Designing a nanobody against a NifU domain

Target sequence: MRIDDEAILSRAERPARKGFAGGFDAAARGDNPFCGDQLEVRVAVLPGADGAPVIERAAFDGYACTLCAACADALLEHAEGMRVRDAAELSLDDVLALWGGLEVGRTRRGCVELPLVVLKRALVLLQ

Starting nanobody sequence: EVQLVESGGGLVQAGGSLRLSCVASGITIGNYAMAWYRQPPGNERDWVATIMRHSTNYADSVKGRFTVSRDNAKNTLYLQMNSLEPEDTATYYCWDLRNKIWGQGTLVTVSS

Predicted starting complex, target first:
């Protein structure tokens, strides 16, 4: 899948998880100075069946390019319902697999990575 | 033991339709990310679609013709394939993105 694909553009236009509403249990910020993206991720958790924390709700906000916003939205949708420990182990390949193996050039790789890095920072605060 | 088993493949004429099923055992598929891939004869495995909790992404080649759905009561993922073309001929696999488990595949042959 290419970075200008309709699936990427459509999600970036109406990201379901952009904006903060309600309470959250952890937050983290990050930026990519090469493309100017600035991202905050907030996570709310509940205890799972075994007492280990599970991501109940995740949201992001900031100044993000099309690719970063789409990847943030899809990543956070994927992370909801995961145990915090499992989400903390997500890789860039896992993010790319949500799109069928998204092809990104070196200059755009940071746009895909930033949401994952920021999510993981927030999850550290919960462990 | 976690297993994914695809079914519903077969021979169909161009313009026809098929519905594939992927039944999960050993896990509950729930609302977690699941995908369909296909491997045309003599080629590498190609992504078809990914379904997530609230959204579905499709490869351009199938968009508008294929629809992914699931029935959590039956622990089953579906691929509805309409307006089939000979280039849709492939073995179709389901994949669980969280557990990283492939199904065994079901062959679809589309004749001209």
């Amino acid at each position: 899948m290419r970075i200008d694909d309709e699936a990427i553009l459509s999600r970036a236009e109406r990201p379901a998880r952009k904006g903060f509403a309600g309470g959250f249990d952890a937050a983290a910020r990050g930026d990519n100075p090469f493309c100017g993206d600035q991202l905050e991720v907030r996570v709310a958790v509940l205890p799972g069946a075994d007492g280990a924390p599970v991501i109940e709700r995740a949201a992001f906000d900031g100044y993000a390019c099309t690719l970063c916003a789409a990847c943030a939205d899809a990543l956070l949708e994927h992370a909801e319902g995961m145990r915090v420990r499992d989400a903390a182990e997500l890789s860039l390949d896992d993010v790319l697999a949500l799109w069928g193996g998204l092809e990104v050039g070196r200059t755009r790789r940071g746009c895909v990575e930033l949401p994952l890095v920021v999510l993981k920072r927030a999850l550290v605060l919960l462990q | 033991e976690v297993q994914l088993v695809e079914s519903g493949g077969g021979l169909v004429q161009a313009g026809g339709s098929l519905r594939l099923s992927c039944v999960a055992s050993g896990i509950t598929i729930g609302n977690y990310a699941m995908a369909w891939y296909r491997q045309p004869p003599g080629n590498e495995r190609d992504w078809v679609a990914t379904i997530m909790r609230h959204s579905t992404n499709y490869a351009d080649s199938v968009k508008g013709r294929f629809t992914v759905s699931r029935d959590n009561a039956k622990n089953t993922l579906y691929l509805q394939m309409n307006s089939l073309e000979p280039e849709d001929t492939a073995t179709y696999y389901c994949w669980d993105l969280r557990n990283k488990i492939w199904g065994q595949g079901t062959l679809v042959t589309v004749s001209s």

The target is a NifU N-terminal domain-containing protein from Coriobacteriia, of a family involved in iron-sulfur cluster assembly. All structures and outcomes here are computed, not measured. Residues are numbered sequentially along each chain, not by an antibody scheme.

The site spans helices and neighbouring loops. At the start, the binder's CDR2 meets target Arg11, Glu77, Leu98 and Trp99, its CDR3 meets target Asp94, Ala97 and Leu98, and its framework Trp47 rests against target Met1, Trp99 and Gly100. Each step mutates the binder and is compared with the parent sequence, meaning the best design so far.

Q: Step 1 changes Tyr32 to Arg, Ala33 to Met and Ser55 to Ala. Tyr32 rests on target Gly81, Ala33 grazes target His78 and Leu98, and Ser55 hydrogen-bonds to target Arg11 and Glu77. Are these mutations worth keeping for predicted binding?

A: No, predicted binding falls sharply, and the variant has no reliable placement on the target. Losing the serine hydroxyl or crowding position 33 could be responsible, but the three mutations cannot be separated.

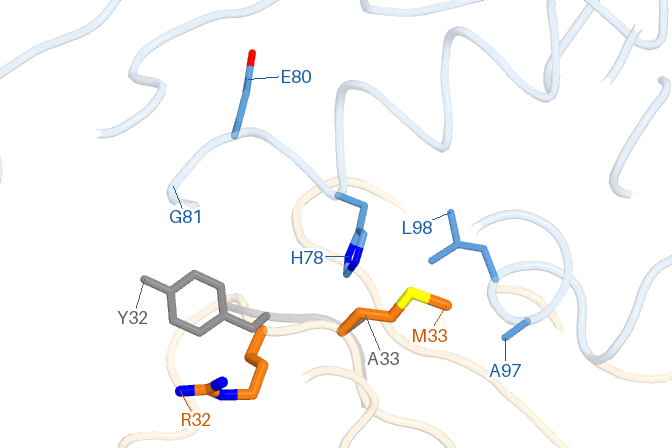
Ala33 to Met and Tyr32 to Arg, overlaid on the parent's pose near target His78, Gly81 and Leu98, with old side chains gray, new ones orange and target residues blue. Throughout, dashed lines are the polar contacts of just the one model drawn; the text counts only contacts that most of the models share.

Q: Step 2 changes Ser55 to Asn, Arg98 to Glu and Lys100 to Arg. Ser55 bonds to target Arg11 and Glu77, binder Arg98 has no lasting contact, and Lys100 forms a salt bridge with target Asp94. Is this variant predicted to bind better or worse than the parent sequence?

A: Much worse, again without a trustworthy pose. Disturbing the bonds at position 55 is one possible cause among several.

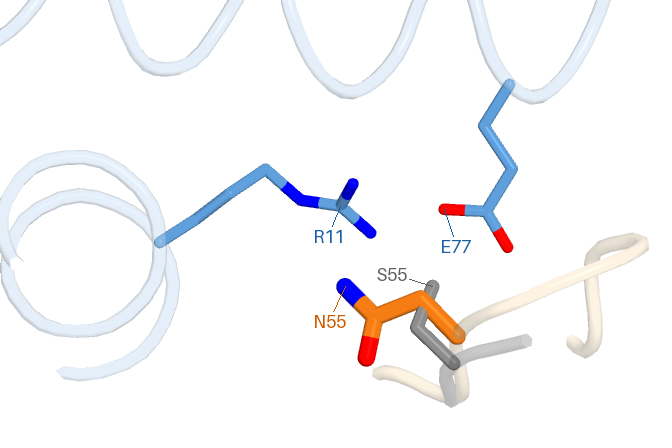
Ser55 to Asn, overlaid on the parent's pose beside target Arg11 and Glu77.

Q: Step 3 changes Met52 to Phe and Tyr58 to Arg. Met52 lies against target Ala74, Glu77 and Leu98, while Tyr58 only brushes target Met1. Is predicted binding worse?

A: No, the two are comparable, and the parent sequence stays. Phe52 keeps methionine's partners and adds target His78, while Arg58 remains marginal. This spot seems able to hold a nonpolar ring.

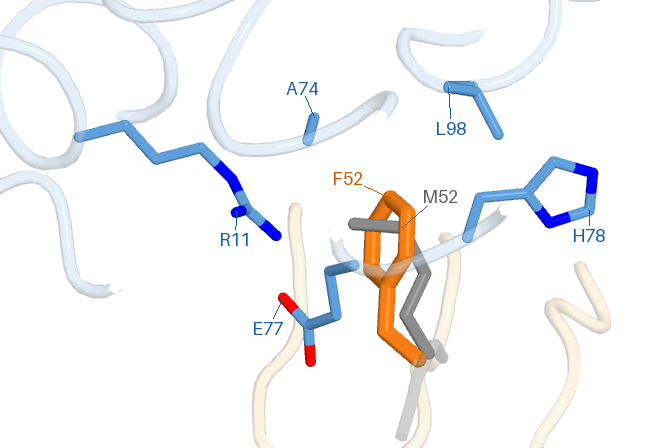
Met52 to Phe among target Arg11, Ala74, Glu77, His78 and Leu98.

Q: Step 4 changes Gly30 to Arg, at a CDR1 position with no regular target contact. Is it worth adopting?

A: Yes, predicted binding improves, and this becomes the parent sequence. Arg30 makes no steady contact either, but binder Arg53 gains a salt bridge with target Glu80. The benefit may be indirect, through loop shape or overall charge.

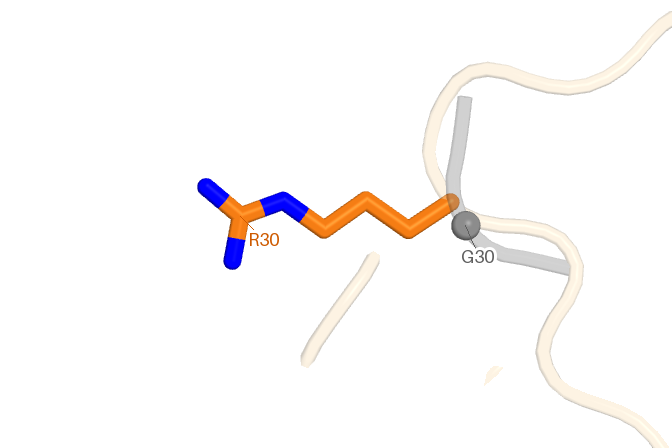
Gly30 to Arg, with no target residue close enough to draw.

Q: Step 5 changes Met52 to Tyr and Ser55 to Ala. Met52 now touches target Leu98, and Ser55 still bonds to target Arg11 and Glu77. Would predicted binding be better or worse?

A: Far worse, with no dependable pose. One mutation adds a hydroxyl near a nonpolar patch and the other removes one from between charged residues, so either might hurt.

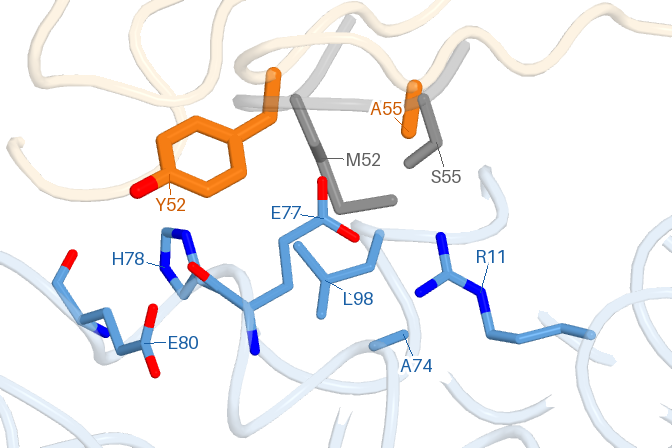
Met52 to Tyr and Ser55 to Ala, overlaid on the parent's pose near target Arg11, Glu77 and Leu98.

Q: Step 6 changes Thr28 to Asp, at a CDR1 position that makes no sustained contact. Is the variant predicted to bind worse than the parent sequence?

A: Yes, worse. Asp28 also stays off the target, yet binder Arg53 loses its salt bridge with target Glu80 and Met52 leaves target Leu98. The contacts do not show how the effect travels.

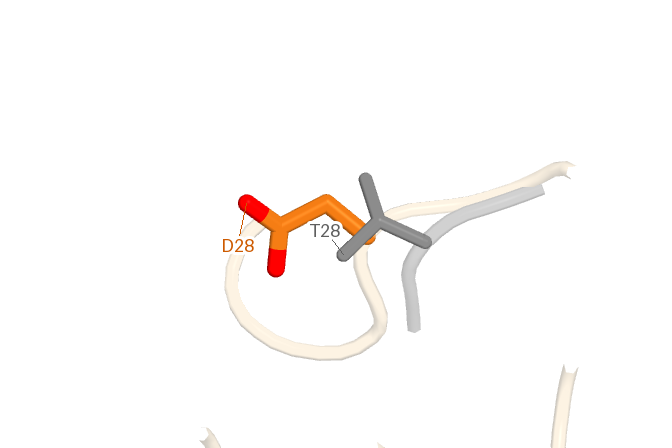
Thr28 to Asp, with no target residue within drawing range.

Q: Step 7 changes Met52 to Tyr alone, replacing the side chain that touches target Leu98. Is that worth keeping?

A: No, predicted binding drops steeply and no convincing pose emerges. This mutation alone could account for step 5. Since Phe was tolerated in step 3, albeit in a different background, the likely trouble is the hydroxyl, which may lack room or a partner.

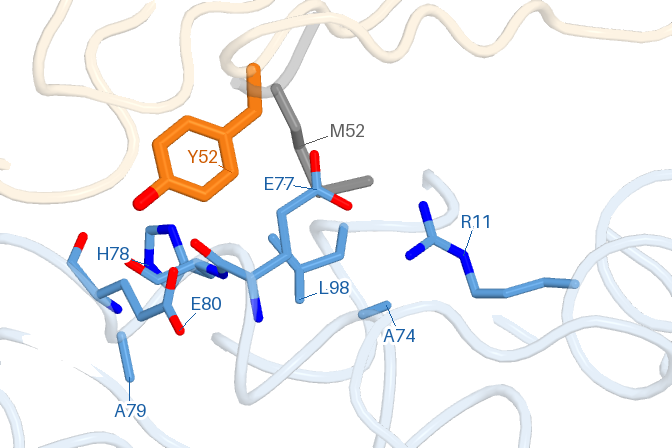
Met52 to Tyr, overlaid on the parent's pose among target Ala74, Glu77, His78 and Leu98.

Q: Step 8 changes Thr28 to Asp, Tyr32 to Asn and Asn99 to Thr. Of the old residues only Tyr32 engages the target, here by a hydrogen bond to the Gly81 backbone. Is predicted binding better or worse?

A: Better, and all three enter the parent sequence. None of the new side chains holds a steady contact. Binder Arg53 trades its salt bridge with target Glu80 for a bond to that residue's backbone, His54 settles against target Glu77, and Lys63 pairs with target Glu6. Asp28 was unfavorable alone, so its companions apparently offset or alter its effect.

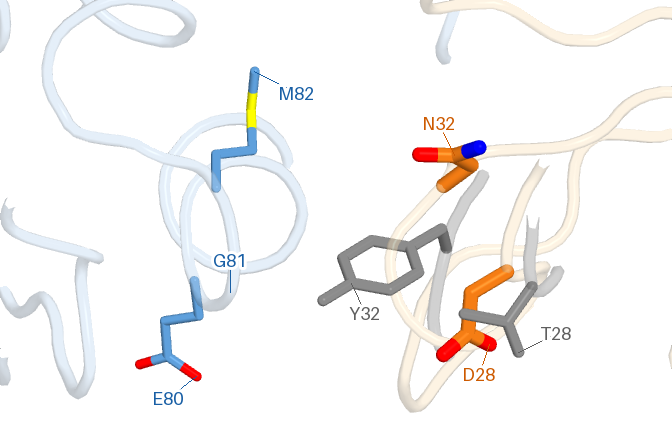
Tyr32 to Asn and Thr28 to Asp, shown with target Glu80, Gly81 and Met82.

Q: Step 9 changes Ala33 to Tyr, Met52 to Gly and His54 to Pro. Ala33 skims target His78 and Leu98, Met52 contacts target Ala74, Glu77 and Leu98, and His54 bonds through its backbone to target Glu77. Is the variant predicted to be a worse binder?

A: Yes, far worse, and its position on the target is uncertain. Proline lacks a backbone NH, glycine removes a nonpolar side chain, and tyrosine adds bulk. Any of these could contribute.

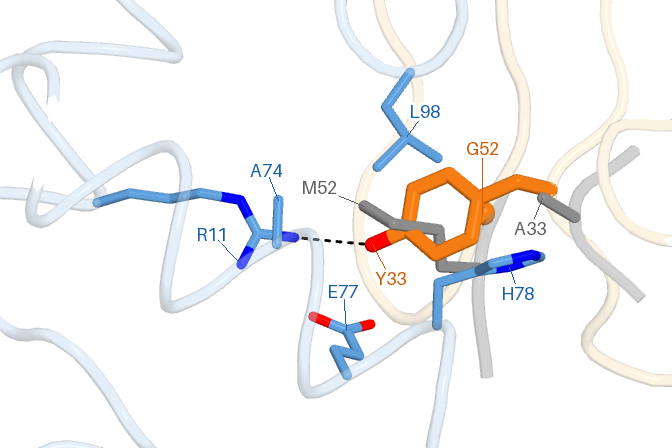
Ala33 to Tyr and Met52 to Gly near target Ala74, Glu77, His78 and Leu98.

Q: Step 10 changes Leu97 to Ile, at a CDR3 position resting on target Ala97. Would adopting it help?

A: Not especially; predicted binding barely changes, and Leu stays. Ile97 touches the same alanine, so the isomers seem interchangeable in this parent sequence.

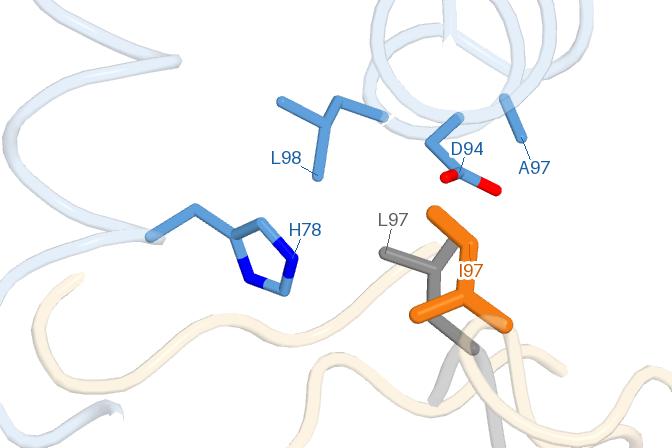
Leu97 to Ile near target His78, Asp94, Ala97 and Leu98.

Q: Step 11 changes Ser55 to Asn and Leu97 to Val. Ser55 bonds to target Arg11 and Glu77, and Leu97 lies on target Ala97. Is the pair predicted to bind better or worse?

A: Much worse. Asn55 still bonds to target Glu77 but merely leans on Arg11, and the shorter Val97 touches target His78 instead of Ala97. Either loss may matter, and a regained salt bridge from binder Arg53 to target Glu80 does not compensate.

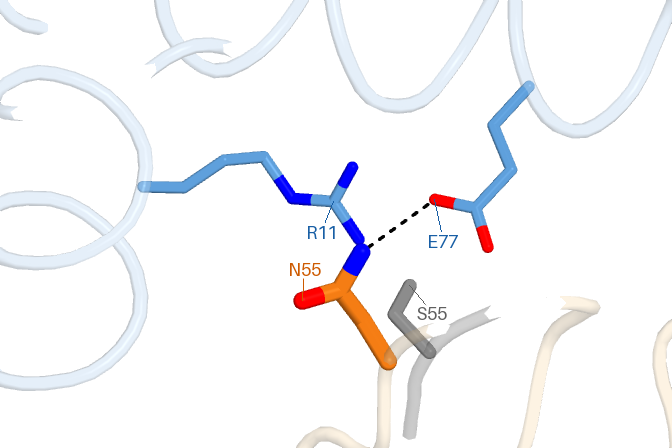
Ser55 to Asn beside target Arg11 and Glu77.

Q: Step 12 changes Ser55 to Asp alone, replacing the hydroxyl that bonds to target Arg11 and Glu77. Is predicted binding worse than for the parent sequence?

A: No, it is better, and Asp55 is carried forward. It forms a salt bridge with target Arg11, which neither Ala nor Asn can do. That pairing seems to outweigh the like charge of nearby target Glu77. Binder Arg53 gains contact with Glu77, while Thr50 and Met52 slip off target Leu98.

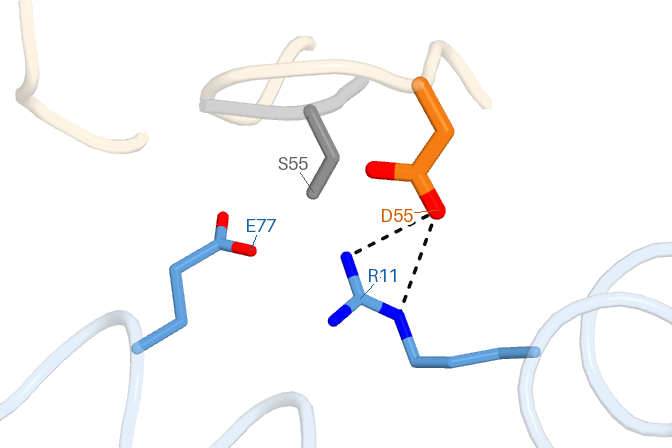
Ser55 to Asp with target Arg11 and Glu77.

Q: Step 13 changes Asn57 to Asp, where the CDR2 asparagine lies against target Met1 and Ala7. Is this mutation worth keeping?

A: No, predicted binding declines greatly, and the model finds no secure pose. The shape hardly changes, so charge is the likely cause: the surroundings are largely nonpolar, and target Asp5 is nearby.

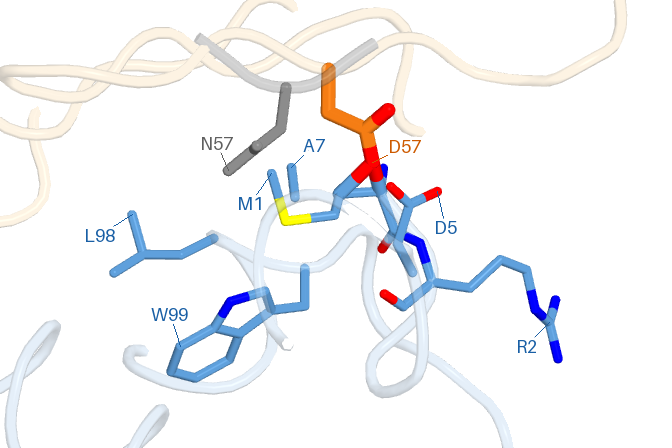
Asn57 to Asp near target Met1, Asp5, Ala7 and Trp99.

Q: Step 14 changes Leu97 to Ile in the current parent sequence, where the leucine touches both target Ala97 and Leu98. Would predicted binding be better or worse?

A: Worse. Ile97 keeps target Leu98 but exchanges Ala97 for His78, and binder Arg98 loses contact with target Gly81. The mutation was neutral in step 10, when it kept the alanine contact, so its fit may depend on how the rest of the binder sits.

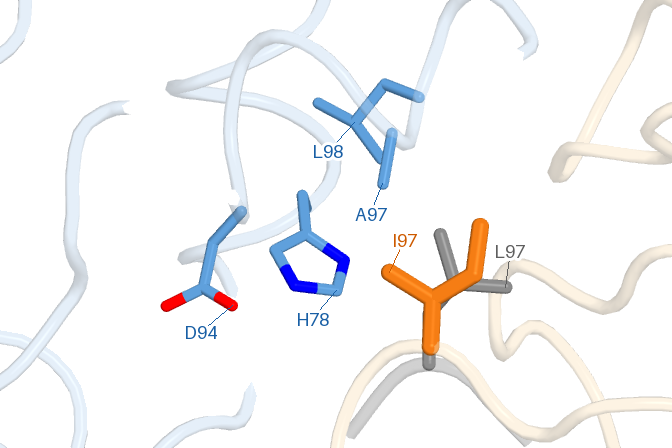
Leu97 to Ile among target His78, Asp94, Ala97 and Leu98.

Q: Step 15 changes Leu97 to Gln, again replacing the contact with target Ala97 and Leu98. Is the variant predicted to bind worse?

A: Yes, by a wide margin, and it cannot be placed reliably. A polar amide probably suits this hydrophobic patch poorly, since it would shed water without finding good partners.

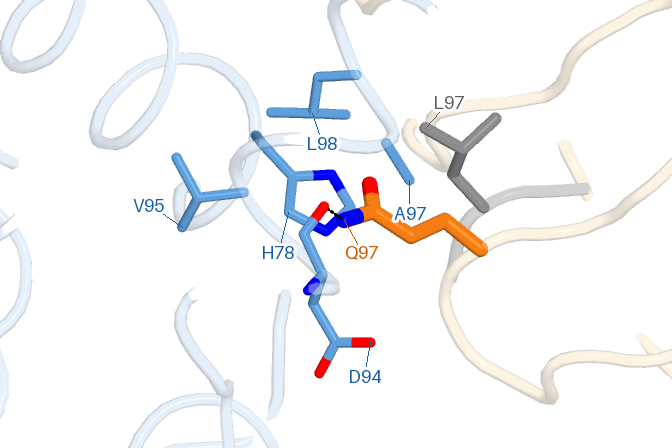
Leu97 to Gln near target His78, Asp94, Ala97 and Leu98.

Q: Step 16 changes Asn57 to Ile and Leu97 to Phe. Asn57 touches target Met1 and Ala7, and Leu97 touches target Ala97 and Leu98. Are these worth adopting?

A: Yes, predicted binding improves, and both join the parent sequence. Ile57 keeps the old contacts and adds target Trp99, while Phe97 covers the same patch as leucine. Binder Thr50 returns to target Leu98 and bonds to its backbone. More buried nonpolar surface is a plausible reason, though neither mutation can claim the credit alone.

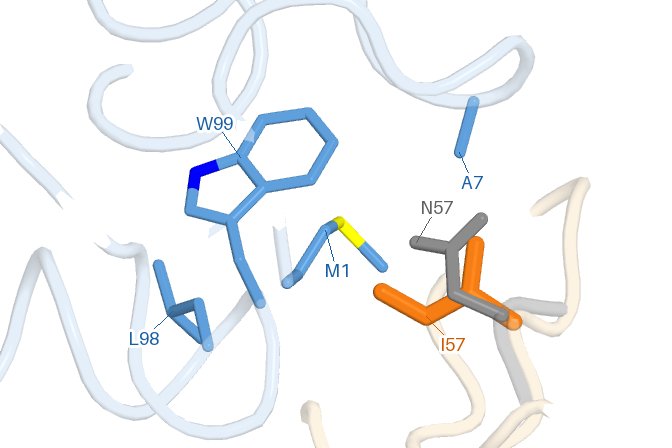
Asn57 to Ile among target Met1, Ala7, Leu98 and Trp99.

Q: Step 17 changes Arg53 to Val and Phe97 to Ala. Arg53 bonds to target Glu77 and forms a salt bridge with target Glu80, close to the like-charged target Arg17. Phe97 covers target Ala97 and Leu98. Is predicted binding better or worse?

A: Worse. Val53 keeps a backbone bond to target Glu77 but cannot pair with Glu80, and binder Ala97 only grazes target His78 and Leu98. Both losses may contribute.

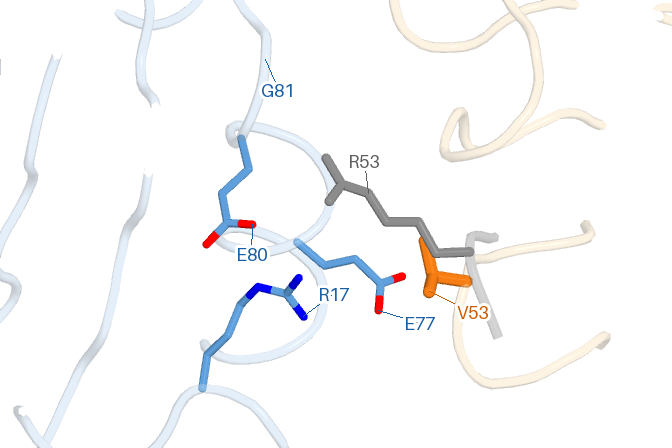
Arg53 to Val near target Arg17, Glu77, Glu80 and Gly81.

Q: Step 18 changes Thr50 to Val. The threonine rests on target Leu98 and hydrogen-bonds to its backbone. Is the variant predicted to bind worse than the parent sequence?

A: No, they are comparable, and Thr stays. Val50 keeps the nonpolar contact without the bond, while binder Met52 shifts from target Arg11 to Ala74, Glu77 and His78. The hydrogen bond appears dispensable, or the shift makes up for it.

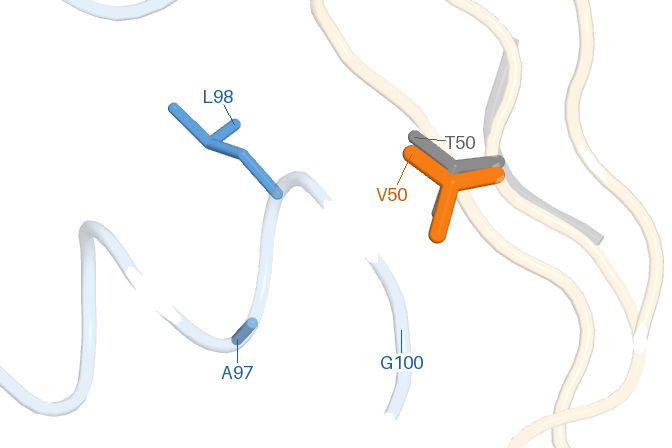
Thr50 to Val beside target Ala97, Leu98 and Gly100.

Q: Step 19 changes Ala33 to Ser, where the alanine lightly touches target His78 and Leu98. Is it worth keeping?

A: No, predicted binding declines, even though Ser33 gains a hydrogen bond to target His78. Binder Met52 also loses contact with target Arg11. The new bond may not repay the cost of burying a hydroxyl.

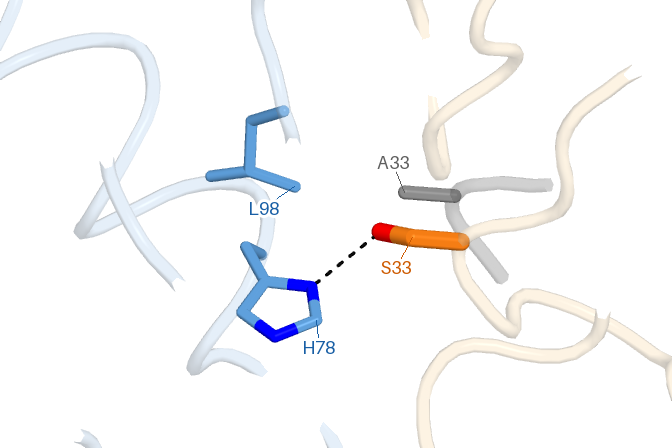
Ala33 to Ser beside target His78 and Leu98.

The best design overall comes from step 16. It carries Thr28 to Asp, Gly30 to Arg, Tyr32 to Asn, Ser55 to Asp, Asn57 to Ile, Leu97 to Phe and Asn99 to Thr. It is predicted to bind far better than the starting nanobody, with a confidently modelled interface.

Final sequence: EVQLVESGGGLVQAGGSLRLSCVASGIDIRNNAMAWYRQPPGNERDWVATIMRHDTIYADSVKGRFTVSRDNAKNTLYLQMNSLEPEDTATYYCWDFRTKIWGQGTLVTVSS

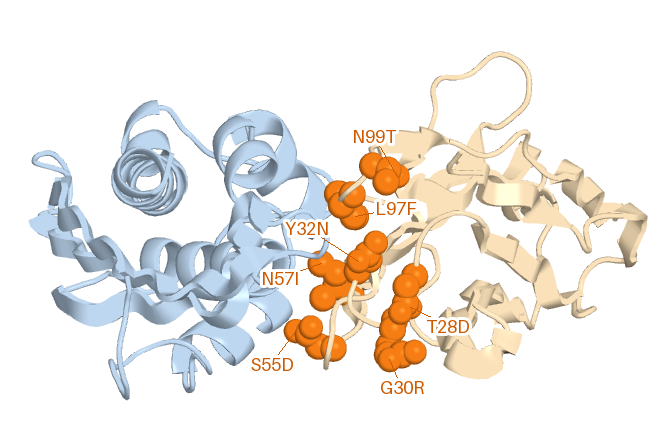
The final complex, with the target pale blue, the binder pale orange and side chains that differ from the start as orange spheres.

For this target, the predictions favor nonpolar cover over two patches. Binder position 97, facing target Ala97 and Leu98, does best with Leu or Phe. Position 57 carries Ile against target Met1, Ala7 and Trp99, with binder Trp47 alongside. Position 52 suits Met and appears to tolerate Phe, while position 50 accepts Thr or Val.

Around these patches, the predictions favor matched charges: binder Asp55 with target Arg11, Arg53 with target Glu80, and Lys100 with target Asp94. Only the Asp55 pairing is supported by a mutation made alone at that position. Binder Arg98 adds bonds to the backbone of target His78 and Glu80. Arg30 also helps without any steady contact, so residues outside the interface deserve attention.

The predictions argue against polar groups in the nonpolar spots, namely Tyr52, Asp57, Gln97 and Ser33, even when a new hydrogen bond forms. Bulky residues at 33, Ala or Asn at 55, and small residues at 97 appear only in unfavorable combinations, so they are suspect, though their individual effects are unknown.